# Reading an antibody interface through its substitutions: an anti-sigma regulatory factor as target

The target is an anti-sigma regulatory factor (Ser/Thr protein kinase) from Actinoplanes.

Target sequence: MTPEITRDFTRADLPTLRTEVERFGTAQGLVGVALYRFVAAVHELATNAIRHGGGAGHLHLRHSATGLRCRVTDHGPGFPAPGRDLTPPDRHALNGRGLWYVRNVATSLHITSDRSGTSVTVTMPG

Starting antibody, heavy (H:) and light (L:) variable domains, each numbered sequentially: VH: QVQLQESGPGLVAPSQSLSITCTVSGFSLTRAIINWVRQPPGKGLEWLGMILVNGGTRYNSALKSRLSISKDNSKSQVFLKMNSLHTDDTARYYCARTFGNGLSYWGQGTTLTVSS VL: DIVLTQSPASLSASVGETVTITCRASGNVHERLAWYQQKQGKSPQLLVYYAEFLLDGVPSRFSGSGSGTQYSLKINSLQPEDFGSYYCQHNVNGQTTFGGGTKLEIK

Backbone model:
């Protein structure tokens, strides 16, 4: 009923996933720069999961009253430091995982990470 | 159609080693994470370990010294090996595919009995 | 390692009742919690993942909730096919652990 995308993905899925995410954003009313930023942010989360998360990830996208919510999870080794929500920024940890762009464009960013993997949850303007 | 099917020896003597094979179809192991879970008769579920898309492994910390998980992507097979079997290792052994943080596709399981 | 304690261990309820099964973790599992149903003689079936999301095809009378160390599975308006065992599961700190299970009997 509520529009959402849930799926597992690997590197081979990235082009198709990008198209699906763009269609989702368009269906939710995003245009222009807002759409571009949304698609780019989700793509960066997905590529981060592939690069650092053991080669696969799980994507959950939904629309909410406060914006577009995106969660990407993986099963990799996690950050070197224990996983926590990054509510105050840790630029060195985010830069080391390629999350710099996402942090700069998202309304909110939460990360939990440990030896079971990393979960990155963002809210984007919608 | 996604399917997983376990096959194993059925009956093994104590102190020997177990080898169970999970054969998958309807998806590629290059795109999936596979877990091993066992269930002793009348008891609950116990996770044994997992093998990631890239071949990395994780094991139940209590059993790690006895376990080895590997796979052959070209044969669509995942292997569980367990050494130094005890009668307590009698159980139904499942392989299962990860979805999110859960296991959404399970095989039917294969029973292992460890008995003298 | 984080232990999951399910309660109750067993319960009986009538068709049409609402029941809640709880899962308490000995440490924070950060919503990395799943729920399963297992009918006798069958493989487990995933119901809920990431604490609250229903797997496609699971009836909407099932719902998951919770955060931190306290999680629940709620079944509204019980049906005869809902009897069986229910398990919670976490995956944190490199481990995947199941709870001890809850047996649900329908009167």

Every structure and every effect described here is computed by a structure prediction model, not measured, and real binding may differ.

## 1. Substitutions at H:99 and L:50

This step changes F to N at position H:99, in CDR-H3, and Y to T at position L:50, in CDR-L2. As a variant of the parent, which is the best design so far and here the starting antibody, the double substitution is predicted to be an equally effective binder of the target. The parent stays.

H:F99 rests against target H58, and H:N99 replaces that contact with a hydrogen bond to the same residue. L:Y50 both packs against target T73 and hydrogen-bonds to it; the smaller L:T50 touches target R71 instead. L:Y49, unchanged, gains a hydrogen bond to H58. A plausible reading is that polar contacts make up for the lost aromatic surface, though the two substitutions cannot be separated.

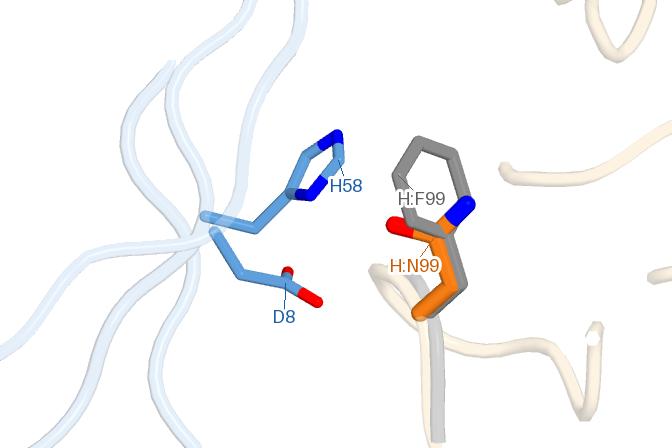
Close-up of F to N at position H:99, with the old side chain in gray, the new one in orange and target residues D8 and H58 in blue. Dashes in these pictures mark polar contacts in a single prediction; a bond that most other predictions lack is treated as absent in the text.

## 2. Substitutions at H:31 and L:49

Here R becomes W at position H:31, in CDR-H1, and Y becomes F at position L:49, a framework residue beside CDR-L2. The pair is probably far looser than the parent, according to the prediction, and is not carried forward.

In the parent, H:R31 lies against target T10 and forms a salt bridge with target D13, while L:Y49 packs on target H58. In the variant the model settles on no reliable placement for either new side chain, so there are no new contacts to interpret. Tryptophan is bulky and largely hydrophobic, which may suit the polar surroundings of T10 and D13 badly, but the share owed to each substitution is unknown.

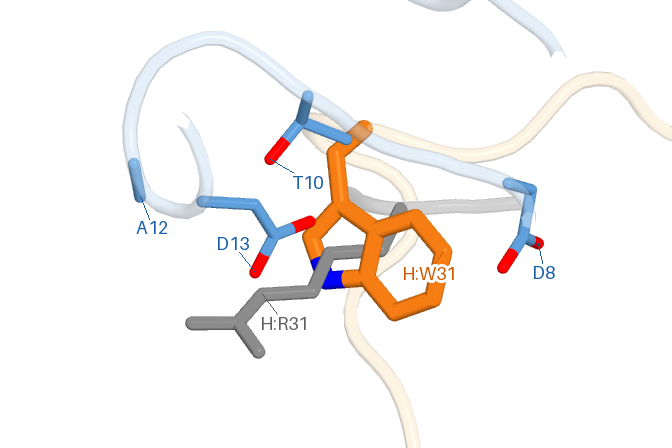
Close-up of R to W at position H:31, with target residues D8, T10, A12 and D13.

## 3. Substitutions at H:98 and L:92

This step places R for T at position H:98, in CDR-H3, and S for V at position L:92, in CDR-L3. By the model's reckoning, the variant is a far weaker binder than the parent, which is kept.

H:T98 sits against target H75, and L:V92 makes only slight contact with target D114 and S116. Neither replacement is positioned with any confidence, so the contacts do not explain the loss. One possibility is that a long, charged arginine fits poorly where a small threonine had been, but the serine was introduced at the same time.

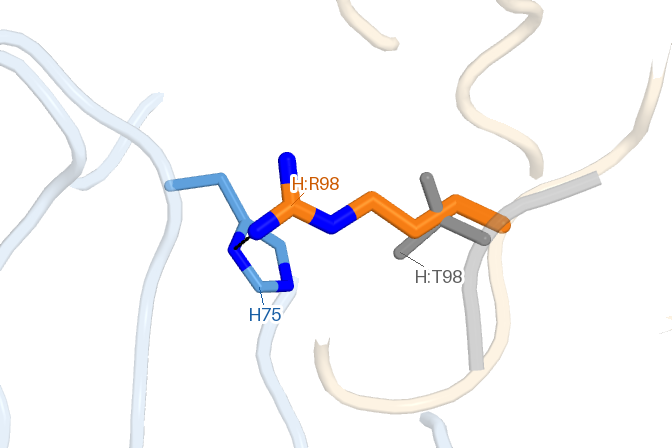
Close-up of T to R at position H:98, with target residue H75.

## 4. Substitution at H:98

Position H:98 changes again, this time alone, from T to I. As a variant of the parent, T to I at position H:98 is predicted to be a stronger binder of the target, and it becomes the new parent.

Both the old and the new side chain pack on target H75. Isoleucine is larger and more hydrophobic than threonine, so it probably buries more nonpolar surface there. The gain comes even though H:V53, in CDR-H2, loses its contact with target A56. Since nothing else was changed, the predicted improvement belongs to this substitution.

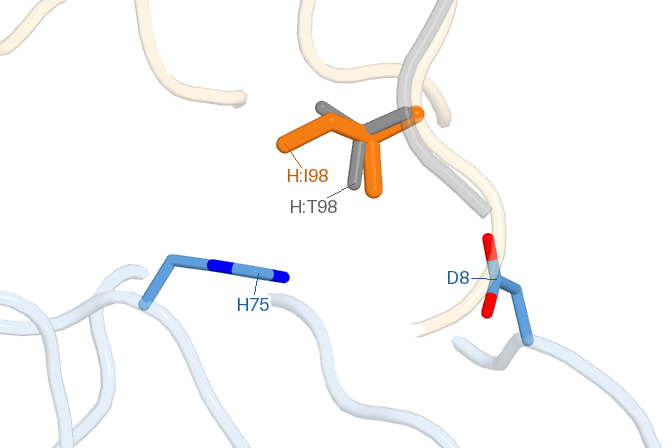
Close-up of T to I at position H:98, with target residues D8 and H75.

## 5. Substitutions at L:49 and L:94

Two light-chain residues change: Y to F at position L:49 and G to P at position L:94, in CDR-L3. This pair is probably far looser than the parent, which remains in place.

L:Y49 packs on target H58, and the backbone of L:G94 hydrogen-bonds to target S116. The model cannot place either replacement dependably. Proline lacks the backbone N–H of other residues and is rigid, so it may disturb the loop, but the phenylalanine could also be responsible.

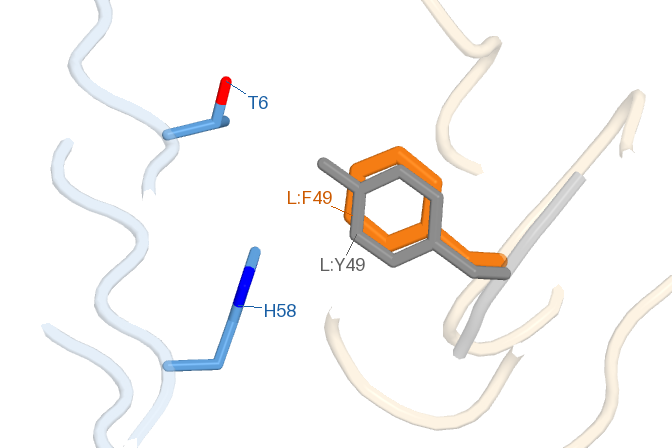
Close-up of Y to F at position L:49, laid onto the earlier design's pose, with target residues T6 and H58.

## 6. Substitutions at L:92 and L:93

In CDR-L3, V becomes K at position L:92 and N becomes E at position L:93. By the model's reckoning, the double variant is a stronger binder than the parent, and it takes the parent's place.

L:V92 only grazes target L86, D114 and S116, whereas L:K92 forms a salt bridge with D114. L:N93 gives up its side-chain hydrogen bonds to the backbone of target R84 and D85, but as glutamate it keeps its backbone hydrogen bonds to D114, R115 and S116. The new pairing of opposite charges at D114 is a likely source of the gain, although the step does not isolate it from the change at L:93.

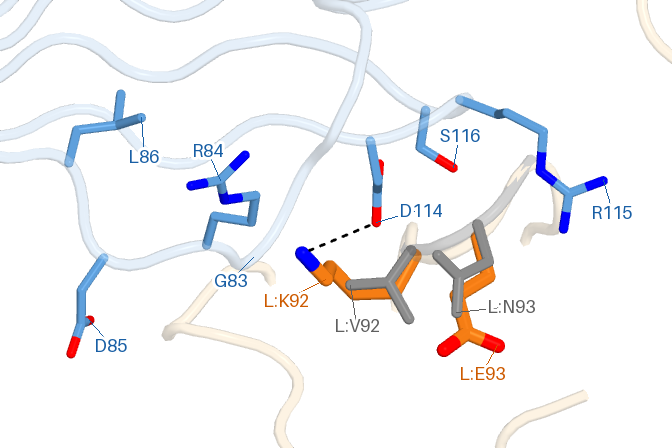
Close-up of V to K at position L:92 and N to E at position L:93, with target residues G83, R84, D85, L86, D114, R115 and S116.

## 7. Substitution at L:49

Y is replaced by V at position L:49, with no other change. As a variant of the parent, Y to V at position L:49 is predicted to be a far weaker binder of the target, and it is set aside.

L:Y49 packs on target H58; L:V49 holds no lasting contact with the target. Valine is much smaller than tyrosine and probably leaves the space facing H58 poorly filled. On the heavy chain, H:F99 shifts its packing from target D8 to T6, and H:V53 and H:N54 lose contacts with target G55 and G54.

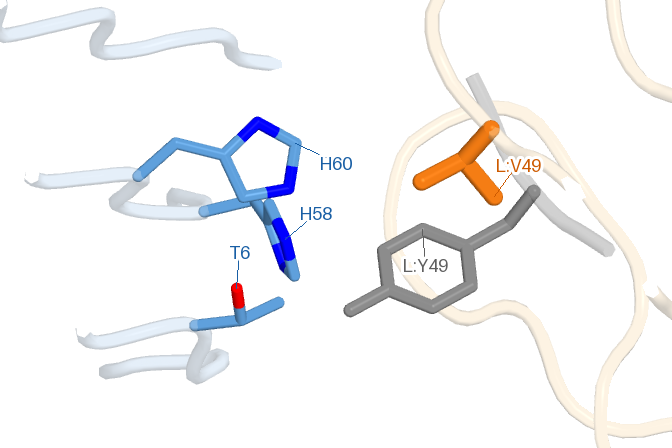
Close-up of Y to V at position L:49, with target residues T6, H58 and H60.

## 8. Substitutions at H:99 and L:94

This step combines F to Y at position H:99 with G to D at position L:94. The combination is probably far looser than the parent, which is retained.

H:F99 packs on target R7, D8 and H58. H:Y99 keeps D8 and H58 and adds a side-chain hydrogen bond to the backbone of target T6. L:D94 forms a salt bridge with target R115 while its backbone still bonds to S116. These contacts look favorable and do not account for the predicted loss. The result is a caution against judging a variant by counting its interactions.

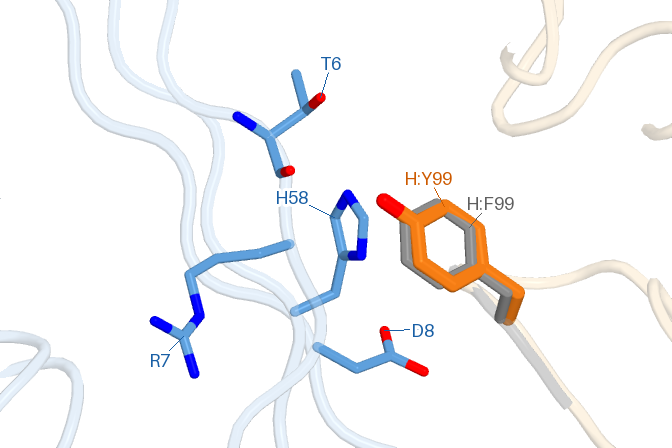
Close-up of F to Y at position H:99, with target residues T6, R7, D8 and H58.

## 9. Substitutions at H:99 and L:53

F becomes H at position H:99, and F becomes I at position L:53, in CDR-L2. By the model's reckoning, this variant is a stronger binder than the parent, and both substitutions are carried forward.

H:F99 packs on target R7, D8 and H58; H:H99 concentrates on D8, packing against it and hydrogen-bonding to it. L:F53 packs on target H60, and L:I53 touches both H60 and T6. Nearby, L:E52 gains a salt bridge with target R62. A polar ring probably suits the acidic D8 better than a purely hydrophobic one, but the benefit may be shared with L:I53.

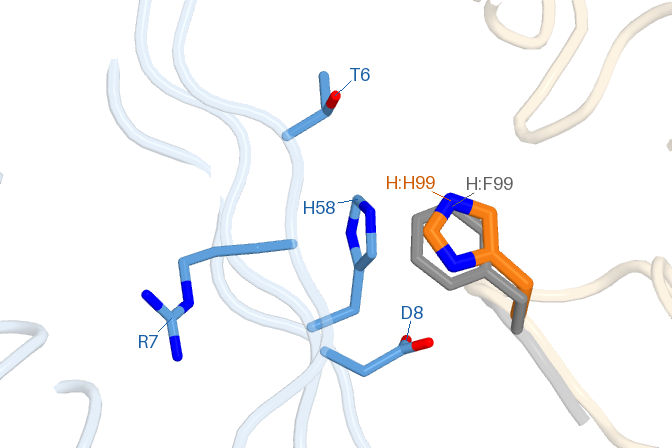
Close-up of F to H at position H:99, with target residues T6, R7, D8 and H58.

## 10. Substitution at L:52

E is replaced by K at position L:52, in CDR-L2, reversing the charge. As a variant of the parent, E to K at position L:52 is predicted to be an equally effective binder of the target. The parent does not change.

L:E52 forms a salt bridge with target R62, while L:K52 finds no stable partner. Losing that bridge appears to cost little, perhaps because H:V53 and H:N54 regain their contacts with target G55 and G54.

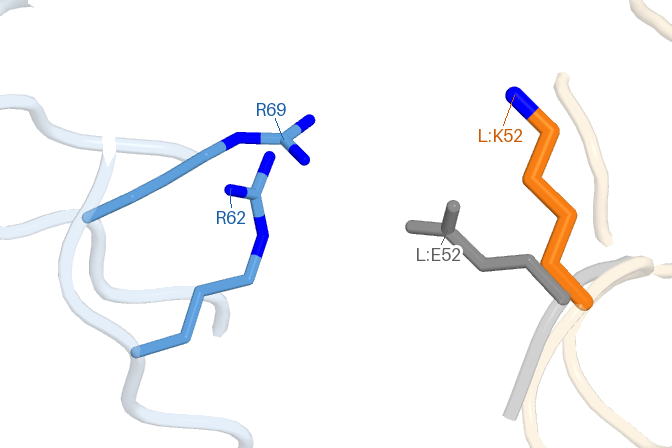
Close-up of E to K at position L:52, with target residues R62 and R69.

## 11. Substitutions at L:49 and L:50

Two neighboring tyrosines are replaced: Y to I at position L:49 and Y to L at position L:50. The pair is probably tighter than the parent, by the model's estimate, and becomes the new parent.

L:I49 packs on target H58, as L:Y49 did. L:Y50 had packed on H58 and T73 and hydrogen-bonded to T73; L:L50 makes only faint contact with H58, R71 and T73. Elsewhere, L:R32, in CDR-L1, gains a hydrogen bond to target S119. Isoleucine, larger than valine, is probably big enough to maintain the H58 contact. How the gain divides between the two positions is not known.

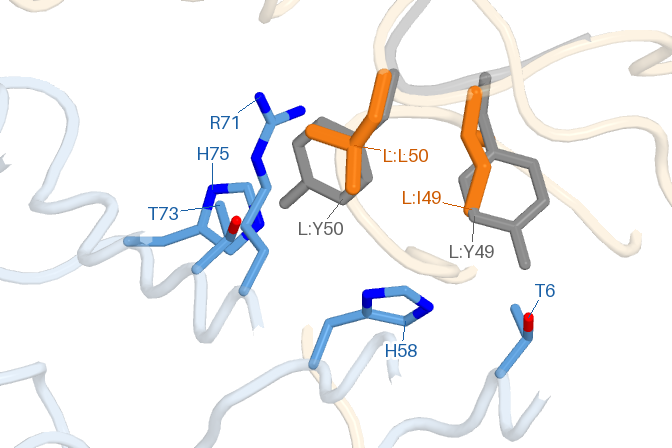
Close-up of Y to I at position L:49 and Y to L at position L:50, with target residues T6, H58, R71, T73 and H75.

## 12. Substitutions at H:31 and L:92

R becomes N at position H:31, and K becomes R at position L:92. By the model's reckoning, the variant is as good a binder as the parent, which stays as it was.

H:R31 forms a salt bridge with target D13; H:N31 instead packs on and hydrogen-bonds to T10. L:R92 preserves both the packing and the salt bridge that L:K92 makes with D114, as expected when one positive side chain replaces another. The hydrogen bond from L:R32 to S119 is lost, with no clear overall penalty.

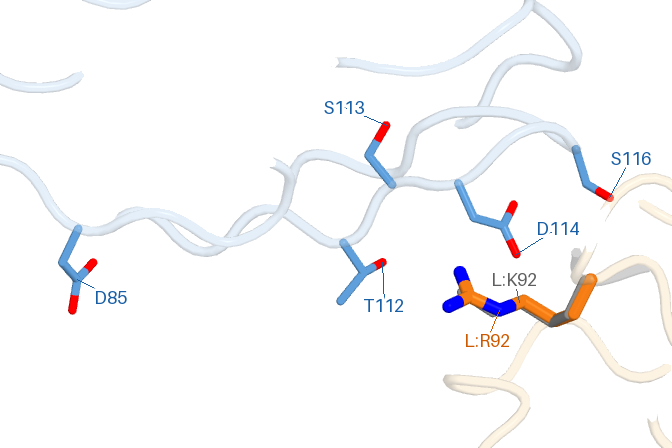
Close-up of K to R at position L:92, with target residues D85, T112, S113, D114 and S116.

## 13. Substitutions at L:30 and L:31

In CDR-L1, H becomes R at position L:30 and E becomes Y at position L:31. As a variant of the parent, the double substitution is predicted to be a far weaker binder of the target, and the parent is kept.

L:H30 packs on target T112; L:R30 does too, and adds a salt bridge with target D85. L:E31 forms a salt bridge with target R71, which L:Y31 replaces with packing on R71 and S119. Losing the negative charge opposite R71 may be the main cost, but the paired change at L:30 leaves this unproven.

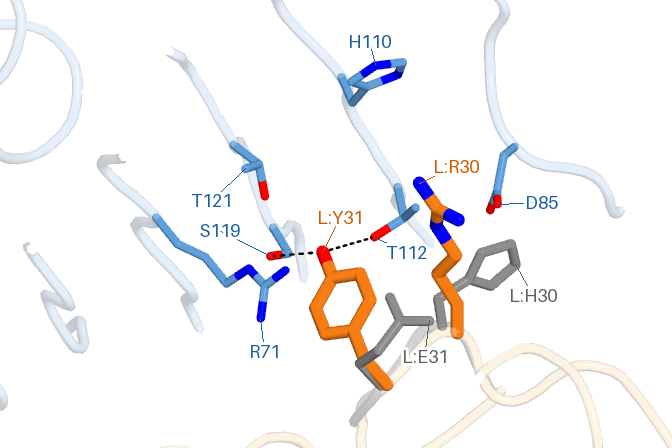
Close-up of H to R at position L:30 and E to Y at position L:31, with target residues R71, D85, H110, T112, S119 and T121.

## 14. Substitution at L:94

G is replaced by L at position L:94, alone. This substitution is probably far looser than the parent, which remains.

The backbone hydrogen bond to target S116 survives, and L:L94 adds packing on R115. Yet other light-chain contacts disappear: L:R32 with S119, the salt bridge of L:E52 with R62, and the backbone bond of L:E93 to R115. The likely inference is that a bulky side chain here disturbs its surroundings.

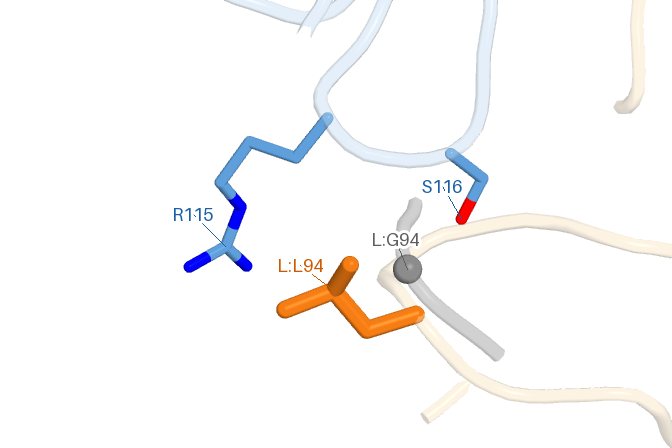
Close-up of G to L at position L:94, with target residues R115 and S116.

## 15. Substitutions at H:31 and L:92

R becomes D at position H:31, and K becomes N at position L:92. By the model's reckoning, the variant is a far weaker binder than the parent, and it is not adopted.

H:D31 hydrogen-bonds to target T10 but loses the salt bridge with D13. L:N92 hydrogen-bonds to D114 and adds a backbone bond to S116, but it cannot form a salt bridge. One substitution sets a negative charge near the acidic D13 and the other removes a positive charge facing D114, which probably explains much of the loss, without showing which matters more.

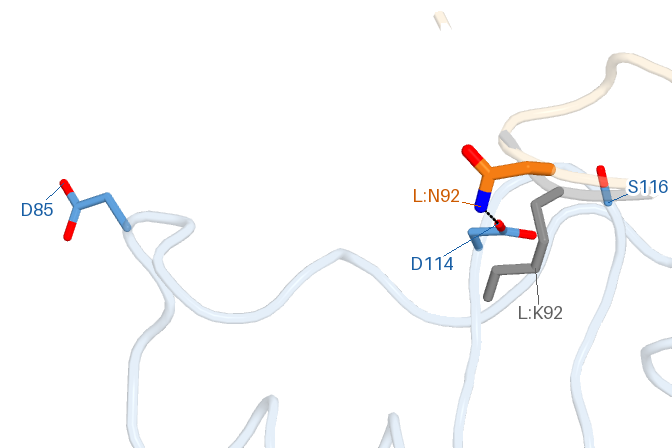
Close-up of K to N at position L:92, with target residues D85, D114 and S116.

## The best design

The overall best is the parent established in step 11, predicted to be a far stronger binder than the starting antibody. It carries I at H:98, H at H:99, I at L:49, L at L:50, I at L:53, K at L:92 and E at L:93.

Final antibody sequence: VH: QVQLQESGPGLVAPSQSLSITCTVSGFSLTRAIINWVRQPPGKGLEWLGMILVNGGTRYNSALKSRLSISKDNSKSQVFLKMNSLHTDDTARYYCARIHGNGLSYWGQGTTLTVSS VL: DIVLTQSPASLSASVGETVTITCRASGNVHERLAWYQQKQGKSPQLLVILAEILLDGVPSRFSGSGSGTQYSLKINSLQPEDFGSYYCQHNKEGQTTFGGGTKLEIK

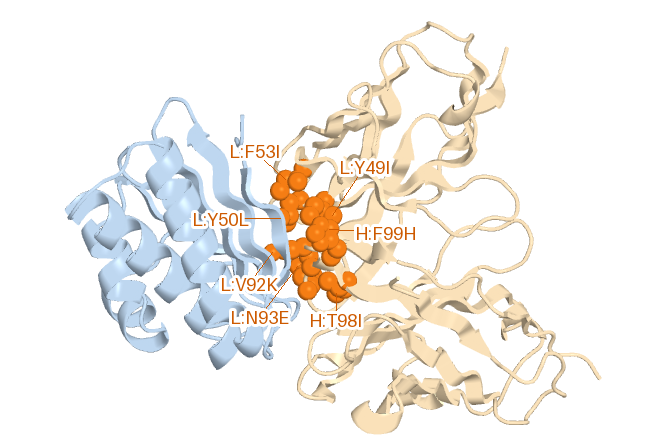
The whole final complex, with the target in pale blue, the binder in pale orange and the side chains that differ from the start as orange spheres.

## What this target wants from a binder

The predictions favor a binder that matches the target's charges and fills the space around its histidines. On the heavy chain, H:98 favors a hydrophobic side chain of moderate size against H75; isoleucine shows this on its own, while arginine fared badly in a pair. At H:99, histidine facing D8 belongs to an improved pair, asparagine to a neutral one and tyrosine to a poor one, so a polar group can be acceptable but no strict rule follows. H:31, near D13, suits arginine; asparagine appears tolerable, whereas aspartate and tryptophan occur only in much weaker pairs.

On the light chain, L:92 favors a positive charge, lysine or arginine, opposite D114. L:49 needs a side chain that stays against H58: isoleucine does so within an improved pair, and valine alone fares far worse. Phenylalanine there appears only in pairs predicted to be much weaker. L:50 seems able to do without tyrosine's hydrogen bond, and L:53 accepts isoleucine beside H60. At L:31, keeping glutamate opposite R71 is the cautious choice, while the charge at L:52 seems to matter little.

L:94 is best left as glycine. Leucine alone is predicted to be severely damaging, and proline and aspartate both appear in pairs that fared just as poorly. Above all, the predictions favor avoiding bulk at L:94, loss of contact with H58, and negative charge facing D13. They also warn against assuming that an added contact will bring stronger predicted binding.